# Fitting a nanobody to a 3D domain-containing protein

A surface that mixes charged groups, hydrophobic side chains and exposed backbone poses a chemical problem: each polar group that a binder covers gives up water and needs a suitable partner in return. This site, on a 3D domain-containing protein from the Bacillus cereus group, presented such a mixture to a nanobody. All structures and changes in binding described here were computed, not measured.

Target sequence: MREAKESARPVMPEKTSSDKSDPPTAKDTSVSKTIMGIGTAYTLNEPGVTGITASGKTIQPGMIAMDRSVPMGTRVRITCDSYPYINGIYTVEDRGGAIKGNIVDIYMTDADRMNDFGRRDIKIEFLN

Starting nanobody: EVQLVESGGGLVQAGGSLRLSCVASGITISGHKMAWYRQPPGNERDWVATIDPLGTEYADSVKGRFTVSRDNAKNTLYLQMNSLEPEDTATYYCWDQRNDIWGQGTLVTVSS

A model of the two together, with the target as the first chain:
């Protein structure tokens, strides 16, 4: 932190990696790719769900499943205009046999919320 | 400028209670998906609780002891922590998941 002055941020015209002047605590959240897709939801209330993600972590809110072509640990911003309560940042930590292409399966702890969400159009912004 | 500022941490005896506050400025957090995380010493940051307009969710380790709430008039997120245990010792962070904004954290130390 104190050496940040020494590494004197590379001269960048706008917001970029770690050395932006505006919110000094903000992470570099630039979007590398944007796609449209379909959101679904899942929960641990279903038989056979172990609570351990495909990446080997205990599942928790903020984790999602995506196609195996998307690396584990990938961060995305999800926007769902018809259900904006889920809008925000998610991390890919899981897989599913039906989760292919531009489908995102969003972990939810509440089965009623999962059922209310159903299947909806989403925007997916890949971060970094 | 946008920021979240946590406060209310400190040293407390096991079995005690604390209430953490997270005051937002530069943004309005009403309607946002917001969360509390904690980072125990030498460990990774773990999810604690989430709130959005439809309700609240809790990690199993805190369910029944912790309560997340929001006061929209004060633009503030709260975490009421009851029946504290030494394992609850951590730096607690609030997160605006909607905008990817983190607070700087507040330290809670639970002594036996």
């Amino acid at each position: 932190m104190r050496e940040a002055k020494e590494s004197a941020r590379p001269v960048m015209p706008e917001k970029t990696s770690s050395d932006k002047s505006d919110p000094p605590t903000a992470k570099d959240t630039s979007v590398s790719k944007t796609i449209m897709g379909i959101g679904t939801a899942y929960t641990l209330n279903e038989p056979g769900v172990t609570g351990i993600t495909a990446s080997g972590k205990t599942i928790q809110p903020g984790m999602i499943a995506m196609d195996r072509s998307v690396p584990m640990g990938t961060r995305v911003r999800i926007t769902c205009d018809s259900y904006p309560y889920i809008n925000g940042i998610y991390t890919v930590e899981d897989r599913g046999g039906a989760i292919k292409g531009n489908i995102v399966d969003i972990y939810m702890t509440d089965a009623d919320r999962m059922n209310d969400f159903g299947r909806r159009d989403i925007k997916i912004e890949f971060l970094n | 400028e946008v920021q979240l500022v946590e406060s209310g941490g400190g040293l407390v005896q096991a079995g005690g209670s604390l209430r953490l506050s997270c005051v937002a400025s530069g943004i309005t957090i009403s309607g946002h998906k917001m969360a509390w995380y904690r980072q125990p010493p030498g460990n990774e940051r773990d999810w604690v609780a989430t709130i959005d307009p439809l309700g609240t969710e809790y990690a199993d380790s805190v369910k029944g002891r912790f309560t997340v709430s929001r006061d929209n008039a004060k633009n503030t997120l709260y975490l009421q922590m009851n029946s504290l245990e030494p394992e609850d010792t951590a730096t607690y962070y609030c997160w605006d998941q909607r905008n990817d904004i983190w607070g700087q954290g507040t330290l809670v130390t639970v002594s036996s």

Residues are numbered sequentially along each chain, not by an antibody scheme. Each trial mutated the nanobody and was judged against the best design so far.

## Trial 1: glycine in place of Pro53, leucine in place of Gln97

Together, these mutations were predicted to boost binding, and both were kept. In CDR2, Pro53 had rested against the target's Tyr85, which glycine only grazed. In CDR3, leucine gave up glutamine's side-chain hydrogen bond to the backbone of the target's Ile89, but preserved the bond between the backbones and lay against neighboring Gly88 and Tyr90.

As the nanobody resettled, its Tyr37 met the target's Gln60, and its Trp95 met Pro61 and Gly62. The added packing may have helped, but neither mutation could be credited alone.

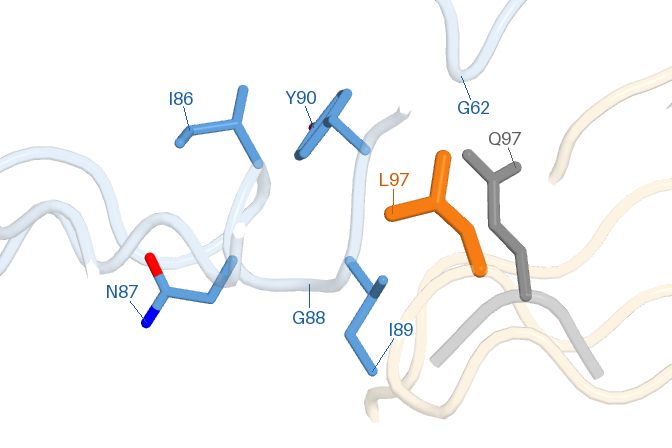
Leucine (orange) in place of Gln97 (gray), with target residues including Gly88, Ile89 and Tyr90 in blue. Throughout, dashed lines are the polar contacts of just the one model drawn; the description keeps to bonds found in a majority of the models.

## Trial 2: isoleucine in place of Asp100

This variant was predicted to bind far more weakly and was discarded. Asp100 of CDR3 had formed salt bridges with the target's Lys27 and Arg75 while resting against Ile89. Isoleucine has no charge to offer those basic residues, which may explain why no reliable complex emerged.

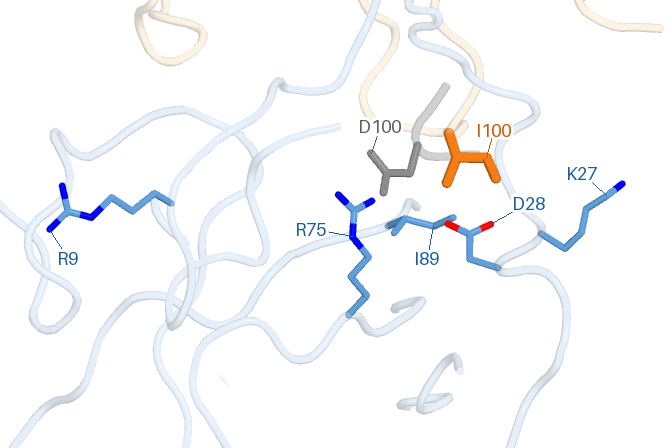
Isoleucine in place of Asp100, with the target's Lys27, Arg75 and Ile89.

## Trial 3: methionine in place of Lys33

The mutation was predicted to boost binding and was carried forward. Lys33 of CDR1 had held a positive charge close to the target's Arg113. Neutral methionine only brushed the target's Pro61 and Tyr85, so relief of repulsion was the likelier benefit.

The gain came despite losses as the nanobody moved. Its Leu97 left the target's Gly88, and its Glu57 gave up a hydrogen bond to Thr109 and a salt bridge with Arg113, settling against Asp110.

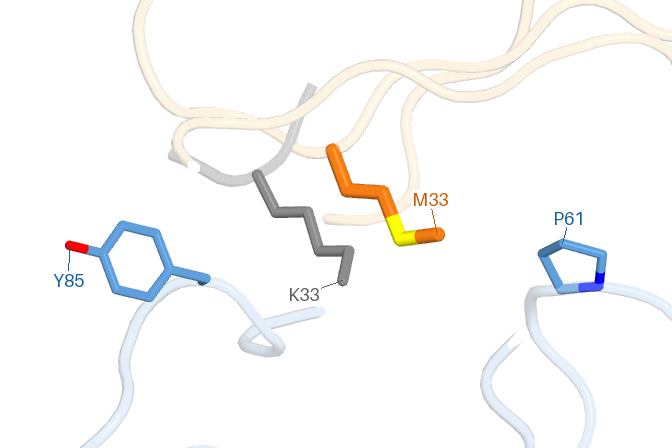
Methionine in place of Lys33, with the target's Pro61 and Tyr85.

## Trial 4: aspartate in place of Asn99

Aspartate was predicted to diminish binding, so asparagine stayed. This CDR3 residue had skimmed the target's Ile89; aspartate also approached Lys27 but formed no salt bridge. An unpaired charge may have been costly, although the contacts gave no clear answer: the nanobody's Leu97 and Arg98 even gained packing against the target's Gly88.

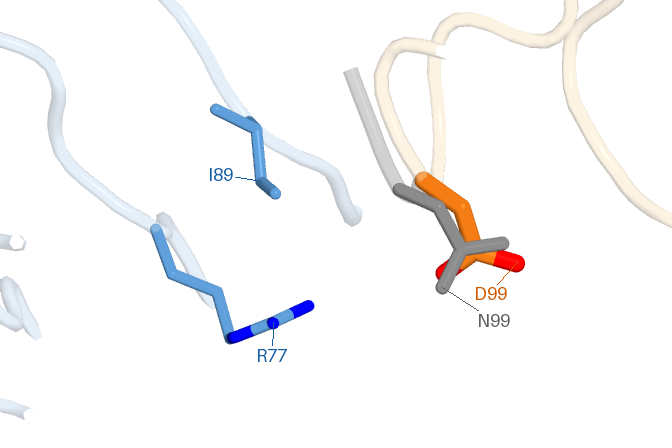
Aspartate in place of Asn99, with the target's Arg77 and Ile89.

## Trial 5: glutamate in place of Asp52, threonine in place of Gly55

The pair was predicted to diminish binding sharply and was rejected. In CDR2, Asp52 had made a salt bridge with the target's Arg113, and Gly55 had lain at that arginine's edge. The variant could not be docked convincingly. Longer glutamate may have misplaced the charge, or threonine may have strained the loop; the trial could not separate these effects.

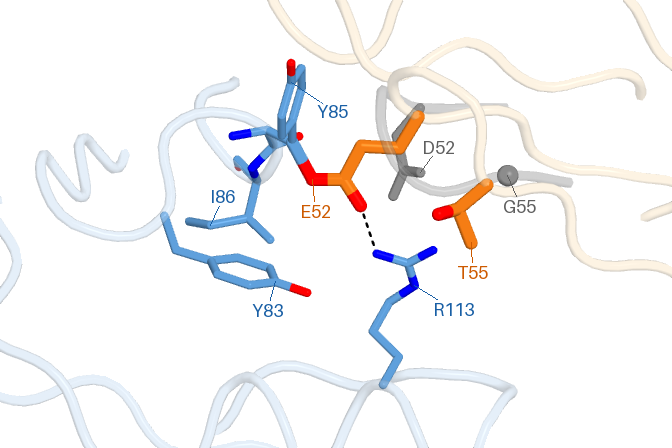
Glutamate in place of Asp52 and threonine in place of Gly55, with the target's Tyr83, Tyr85 and Arg113.

## Trial 6: tryptophan in place of Thr50

With tryptophan here, the nanobody was predicted to bind much more weakly, and threonine was retained. Thr50 of CDR2 had made only slight contact with the target's Pro61. The variant yielded no dependable complex, suggesting that there was too little room for an indole ring.

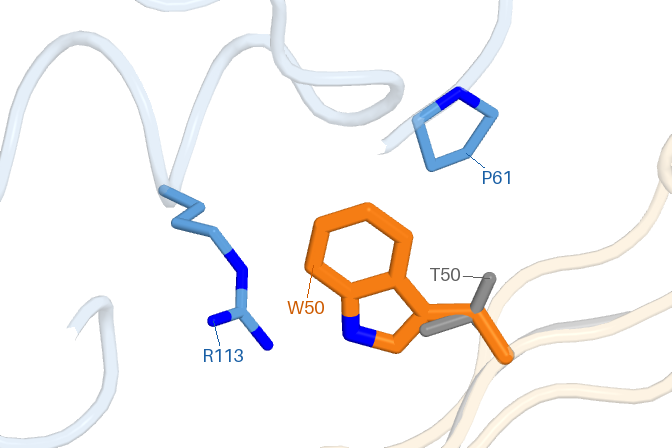
Tryptophan in place of Thr50, with the target's Pro61 and Arg113.

## Trial 7: serine in place of Thr56

Predicted binding was essentially unchanged, and the mutation was not adopted. Thr56 of CDR2 had grazed the target's Arg113, while serine made no lasting contact, so threonine's methyl group apparently mattered little. A shift also parted the nanobody's Trp102 from the target's Arg9, without evident cost.

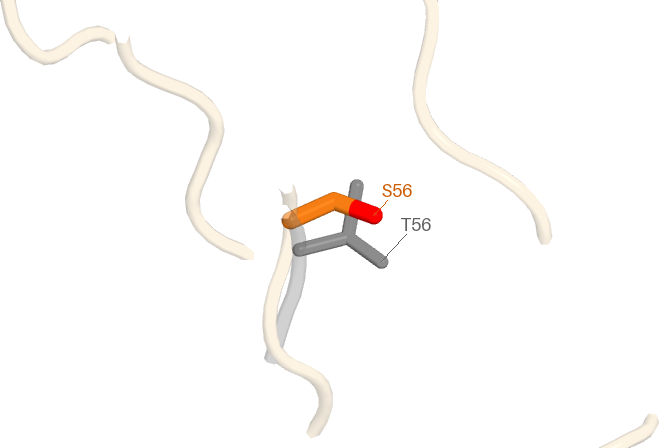
Serine in place of Thr56, with no target residue near enough to be drawn.

## Trial 8: isoleucine in place of Leu97

The isoleucine variant was predicted to bind far more weakly and was dropped. It kept leucine's backbone hydrogen bond to the target's Ile89 and its packing against Tyr90, and added contact with Gly88. The nanobody moved and its Trp102 left the target's Arg9, but that had been tolerated in trial 7. The contacts thus left the loss unexplained; branching next to the backbone may have suited this position poorly.

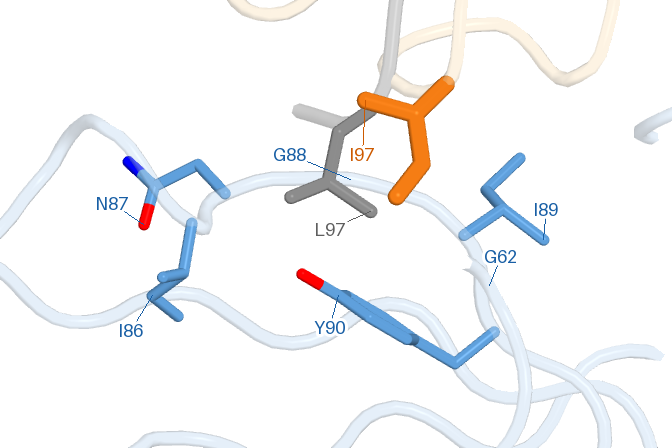
Isoleucine in place of Leu97, with the target's Gly88, Ile89 and Tyr90.

## Trial 9: glycine in place of Leu54, glutamine in place of Leu97

These mutations were predicted to diminish binding greatly, and both leucines stayed. Leu54 of CDR2 had nestled against the target's Tyr83, Tyr85 and Arg113; glycine only skimmed the last two. Gln97 kept the backbone pairing and Tyr90 contact and restored its side-chain hydrogen bond to the target's Ile89, while the nanobody's Trp95 slipped off Gly62. Lost hydrophobic packing was a plausible cause, though neither mutation was isolated.

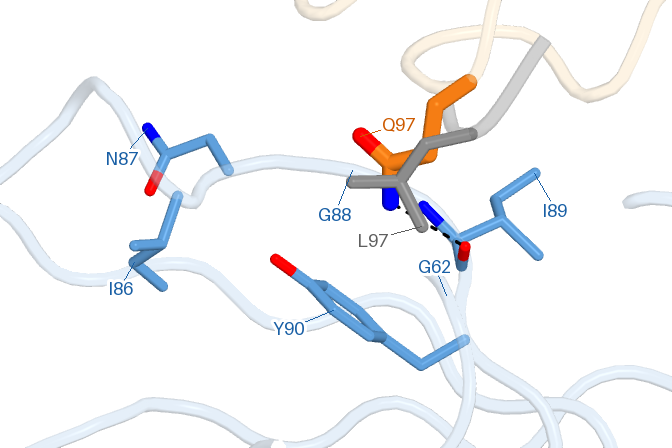
Glutamine in place of Leu97, with the target's Gly88, Ile89 and Tyr90.

## Trial 10: tryptophan in place of Arg98

Much weaker binding was predicted, and the variant was set aside. Arg98 of CDR3 had lightly brushed the target's Pro84, Asn87, Gly88 and Ile89. Tryptophan lay against Arg77, Asn87 and Gly88, with a backbone hydrogen bond involving Arg77, while the nanobody's Trp102 lost the target's Arg9. The new contacts did not explain the decline, though accommodating the ring may have disturbed the wider fit.

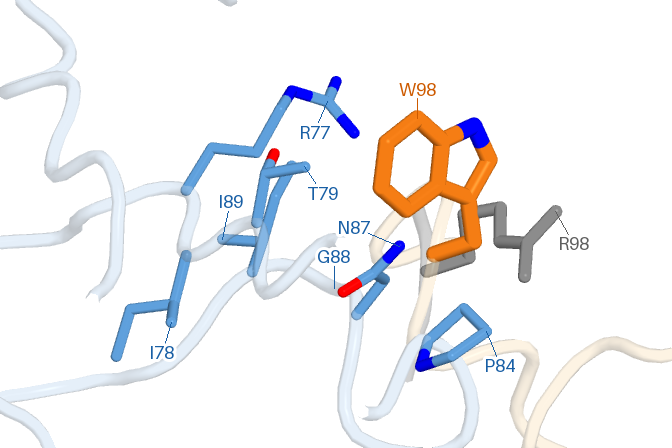
Tryptophan in place of Arg98, with the target's Arg77, Asn87 and Gly88.

## Trial 11: glutamine in place of Gly55

This mutation was predicted to diminish binding and was not kept. Where glycine had grazed the target's Arg113, glutamine lay against it and hydrogen-bonded to Asp110. However, the nanobody shifted, its Leu54 losing the target's Arg113 and its Trp102 losing Arg9. The added side chain may have displaced a more useful contact than those it supplied.

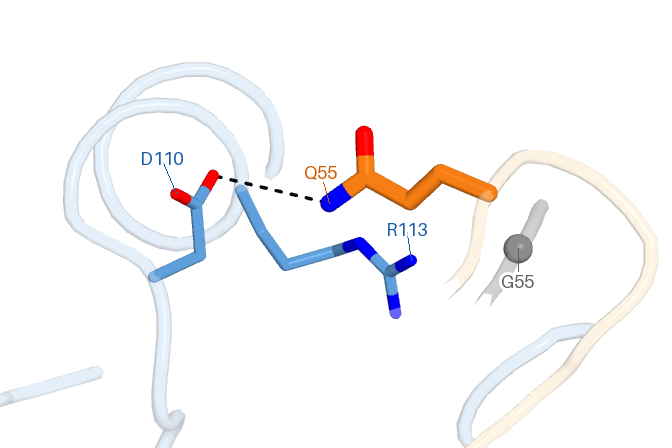
Glutamine in place of Gly55, with the target's Asp110 and Arg113.

## Trial 12: methionine in place of Trp95

Methionine was predicted to diminish binding severely, so tryptophan remained. Trp95 of CDR3 had covered the target's Pro61 and Gly62, and no trustworthy complex was found without it. A thin, flexible side chain probably could not replace a broad ring against this loop.

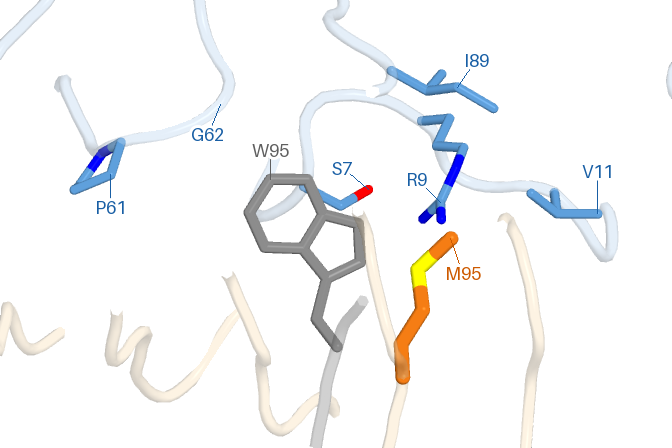
Methionine in place of Trp95, with the target's Arg9, Pro61 and Gly62.

## Trial 13: glutamine in place of Gly55, lysine in place of Glu57

The double mutant was predicted to bind far more weakly and was discarded. Gly55 had bordered the target's Arg113, and Glu57, also in CDR2, had sat against the like-charged Asp110. Lysine might have paired with that aspartate, but the variant found no convincing binding position. Since glutamine alone had done less harm, lysine probably added to the damage, perhaps by bringing positive charge near Arg113.

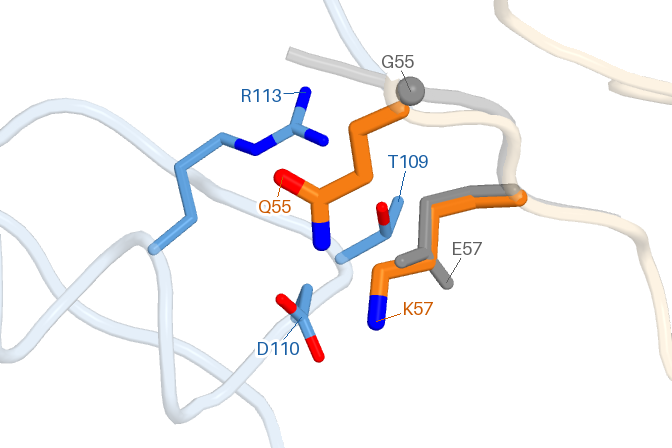
Lysine in place of Glu57 and glutamine in place of Gly55, laid onto the earlier design's pose, with the target's Thr109, Asp110 and Arg113.

## Trial 14: valine in place of Leu97

A large loss of binding was predicted, and leucine was retained. Leucine had paired with the backbone of the target's Ile89 and rested against Tyr90; valine gave no reliable complex. Valine and isoleucine both branch at the beta carbon, suggesting that shape mattered here as well as hydrophobicity.

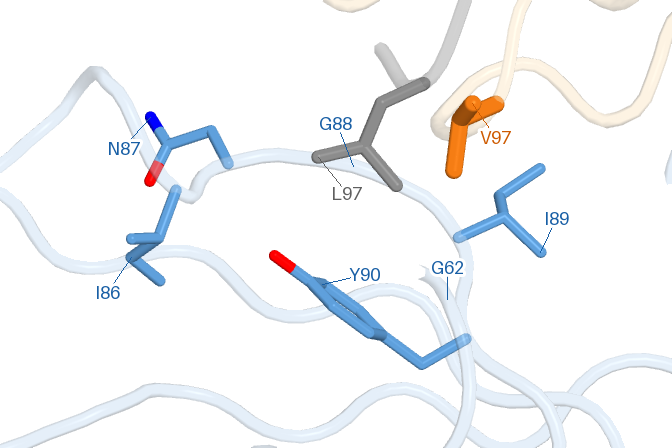
Valine in place of Leu97, with the target's Gly88, Ile89 and Tyr90.

## Trial 15: tyrosine in place of Asp100

Tyrosine was predicted to diminish binding greatly and was rejected. By this stage, Asp100 bridged the target's Arg9 and Arg75. Tyrosine kept the Ile89 contact, lay against Arg75 and hydrogen-bonded to Thr91, but the salt bridges vanished and the nanobody's Trp102 left Arg9. As with isoleucine, a neutral side chain seemed unable to replace the negative charge.

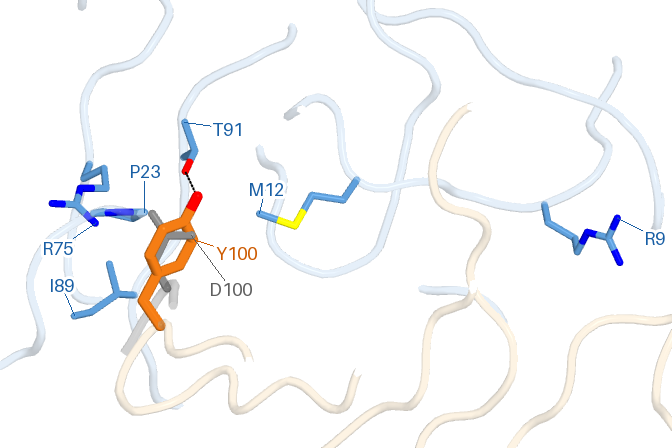
Tyrosine in place of Asp100, with the target's Arg9, Arg75, Ile89 and Thr91.

## Trial 16: phenylalanine in place of Leu54

The nanobody was predicted to bind more weakly with phenylalanine, so leucine stayed. The ring kept contact with the target's Arg113 and reached Asp116, but abandoned Tyr83 and Tyr85; the nanobody's Trp102 also left Arg9. Glycine had likewise lost close packing with the tyrosines, suggesting that leucine's size suited them.

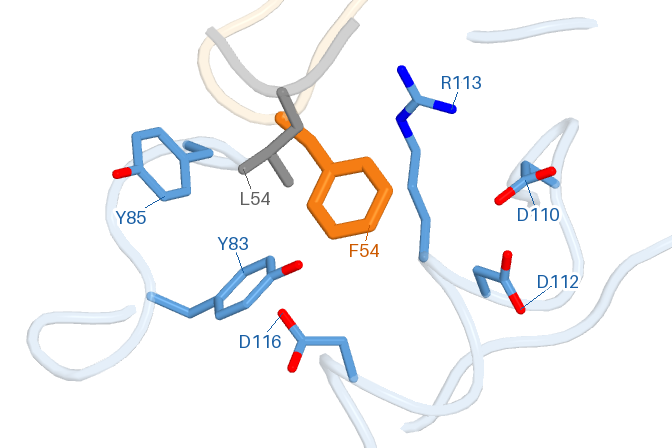
Phenylalanine in place of Leu54, with the target's Tyr83, Tyr85, Arg113 and Asp116.

## Trial 17: glutamate in place of Gly31

This variant was predicted to bind more tightly, and the mutation was kept. Gly31 of CDR1 had made no persistent contact, and glutamate only brushed the target's Tyr85 as the nanobody shifted. So slight a contact did not account for the gain, which may have been indirect.

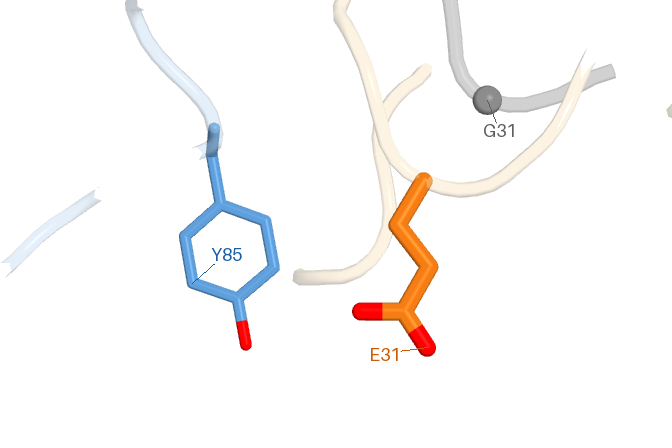
Glutamate in place of Gly31, with the target's Tyr85.

## The final design

The best design overall carried Glu31, Met33, Gly53 and Leu97. It was predicted to bind far more tightly than the starting nanobody, with a confidently modelled interface.

Final nanobody: EVQLVESGGGLVQAGGSLRLSCVASGITISEHMMAWYRQPPGNERDWVATIDGLGTEYADSVKGRFTVSRDNAKNTLYLQMNSLEPEDTATYYCWDLRNDIWGQGTLVTVSS

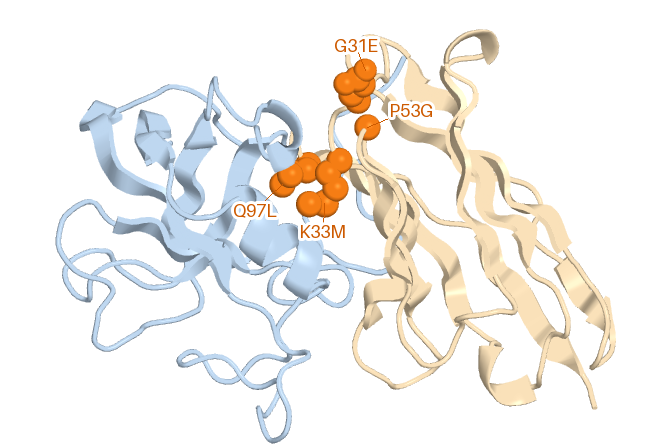
The final complex, with the target pale blue, the nanobody pale orange and the side chains that differ from the start as orange spheres.

## What this target wants from a binder

The predictions favored acidic partners for the target's arginines: the nanobody's Asp100 against Arg9 and Arg75, and Asp52 against Arg113, although Asp52 was never mutated alone. Near Arg113, they preferred neutral methionine to lysine at position 33.

They also favored closely fitted hydrophobic side chains. The nanobody's Leu97 lay against the target's Gly88 and Tyr90 while pairing with the backbone of Ile89, Leu54 met Tyr83, Tyr85 and Arg113, and Trp95 covered Arg9, Pro61 and Gly62. Framework residues Tyr37, Arg45 and Trp47 engaged the target's Gln60 but went untested.

The predictions argued against neutral replacements for Asp100, beta-branching at position 97, added bulk at 50, 54 and 55, tryptophan at 98 and aspartate at 99. New contacts alone were a poor guide, since several variants gained them and were still predicted to bind more weakly.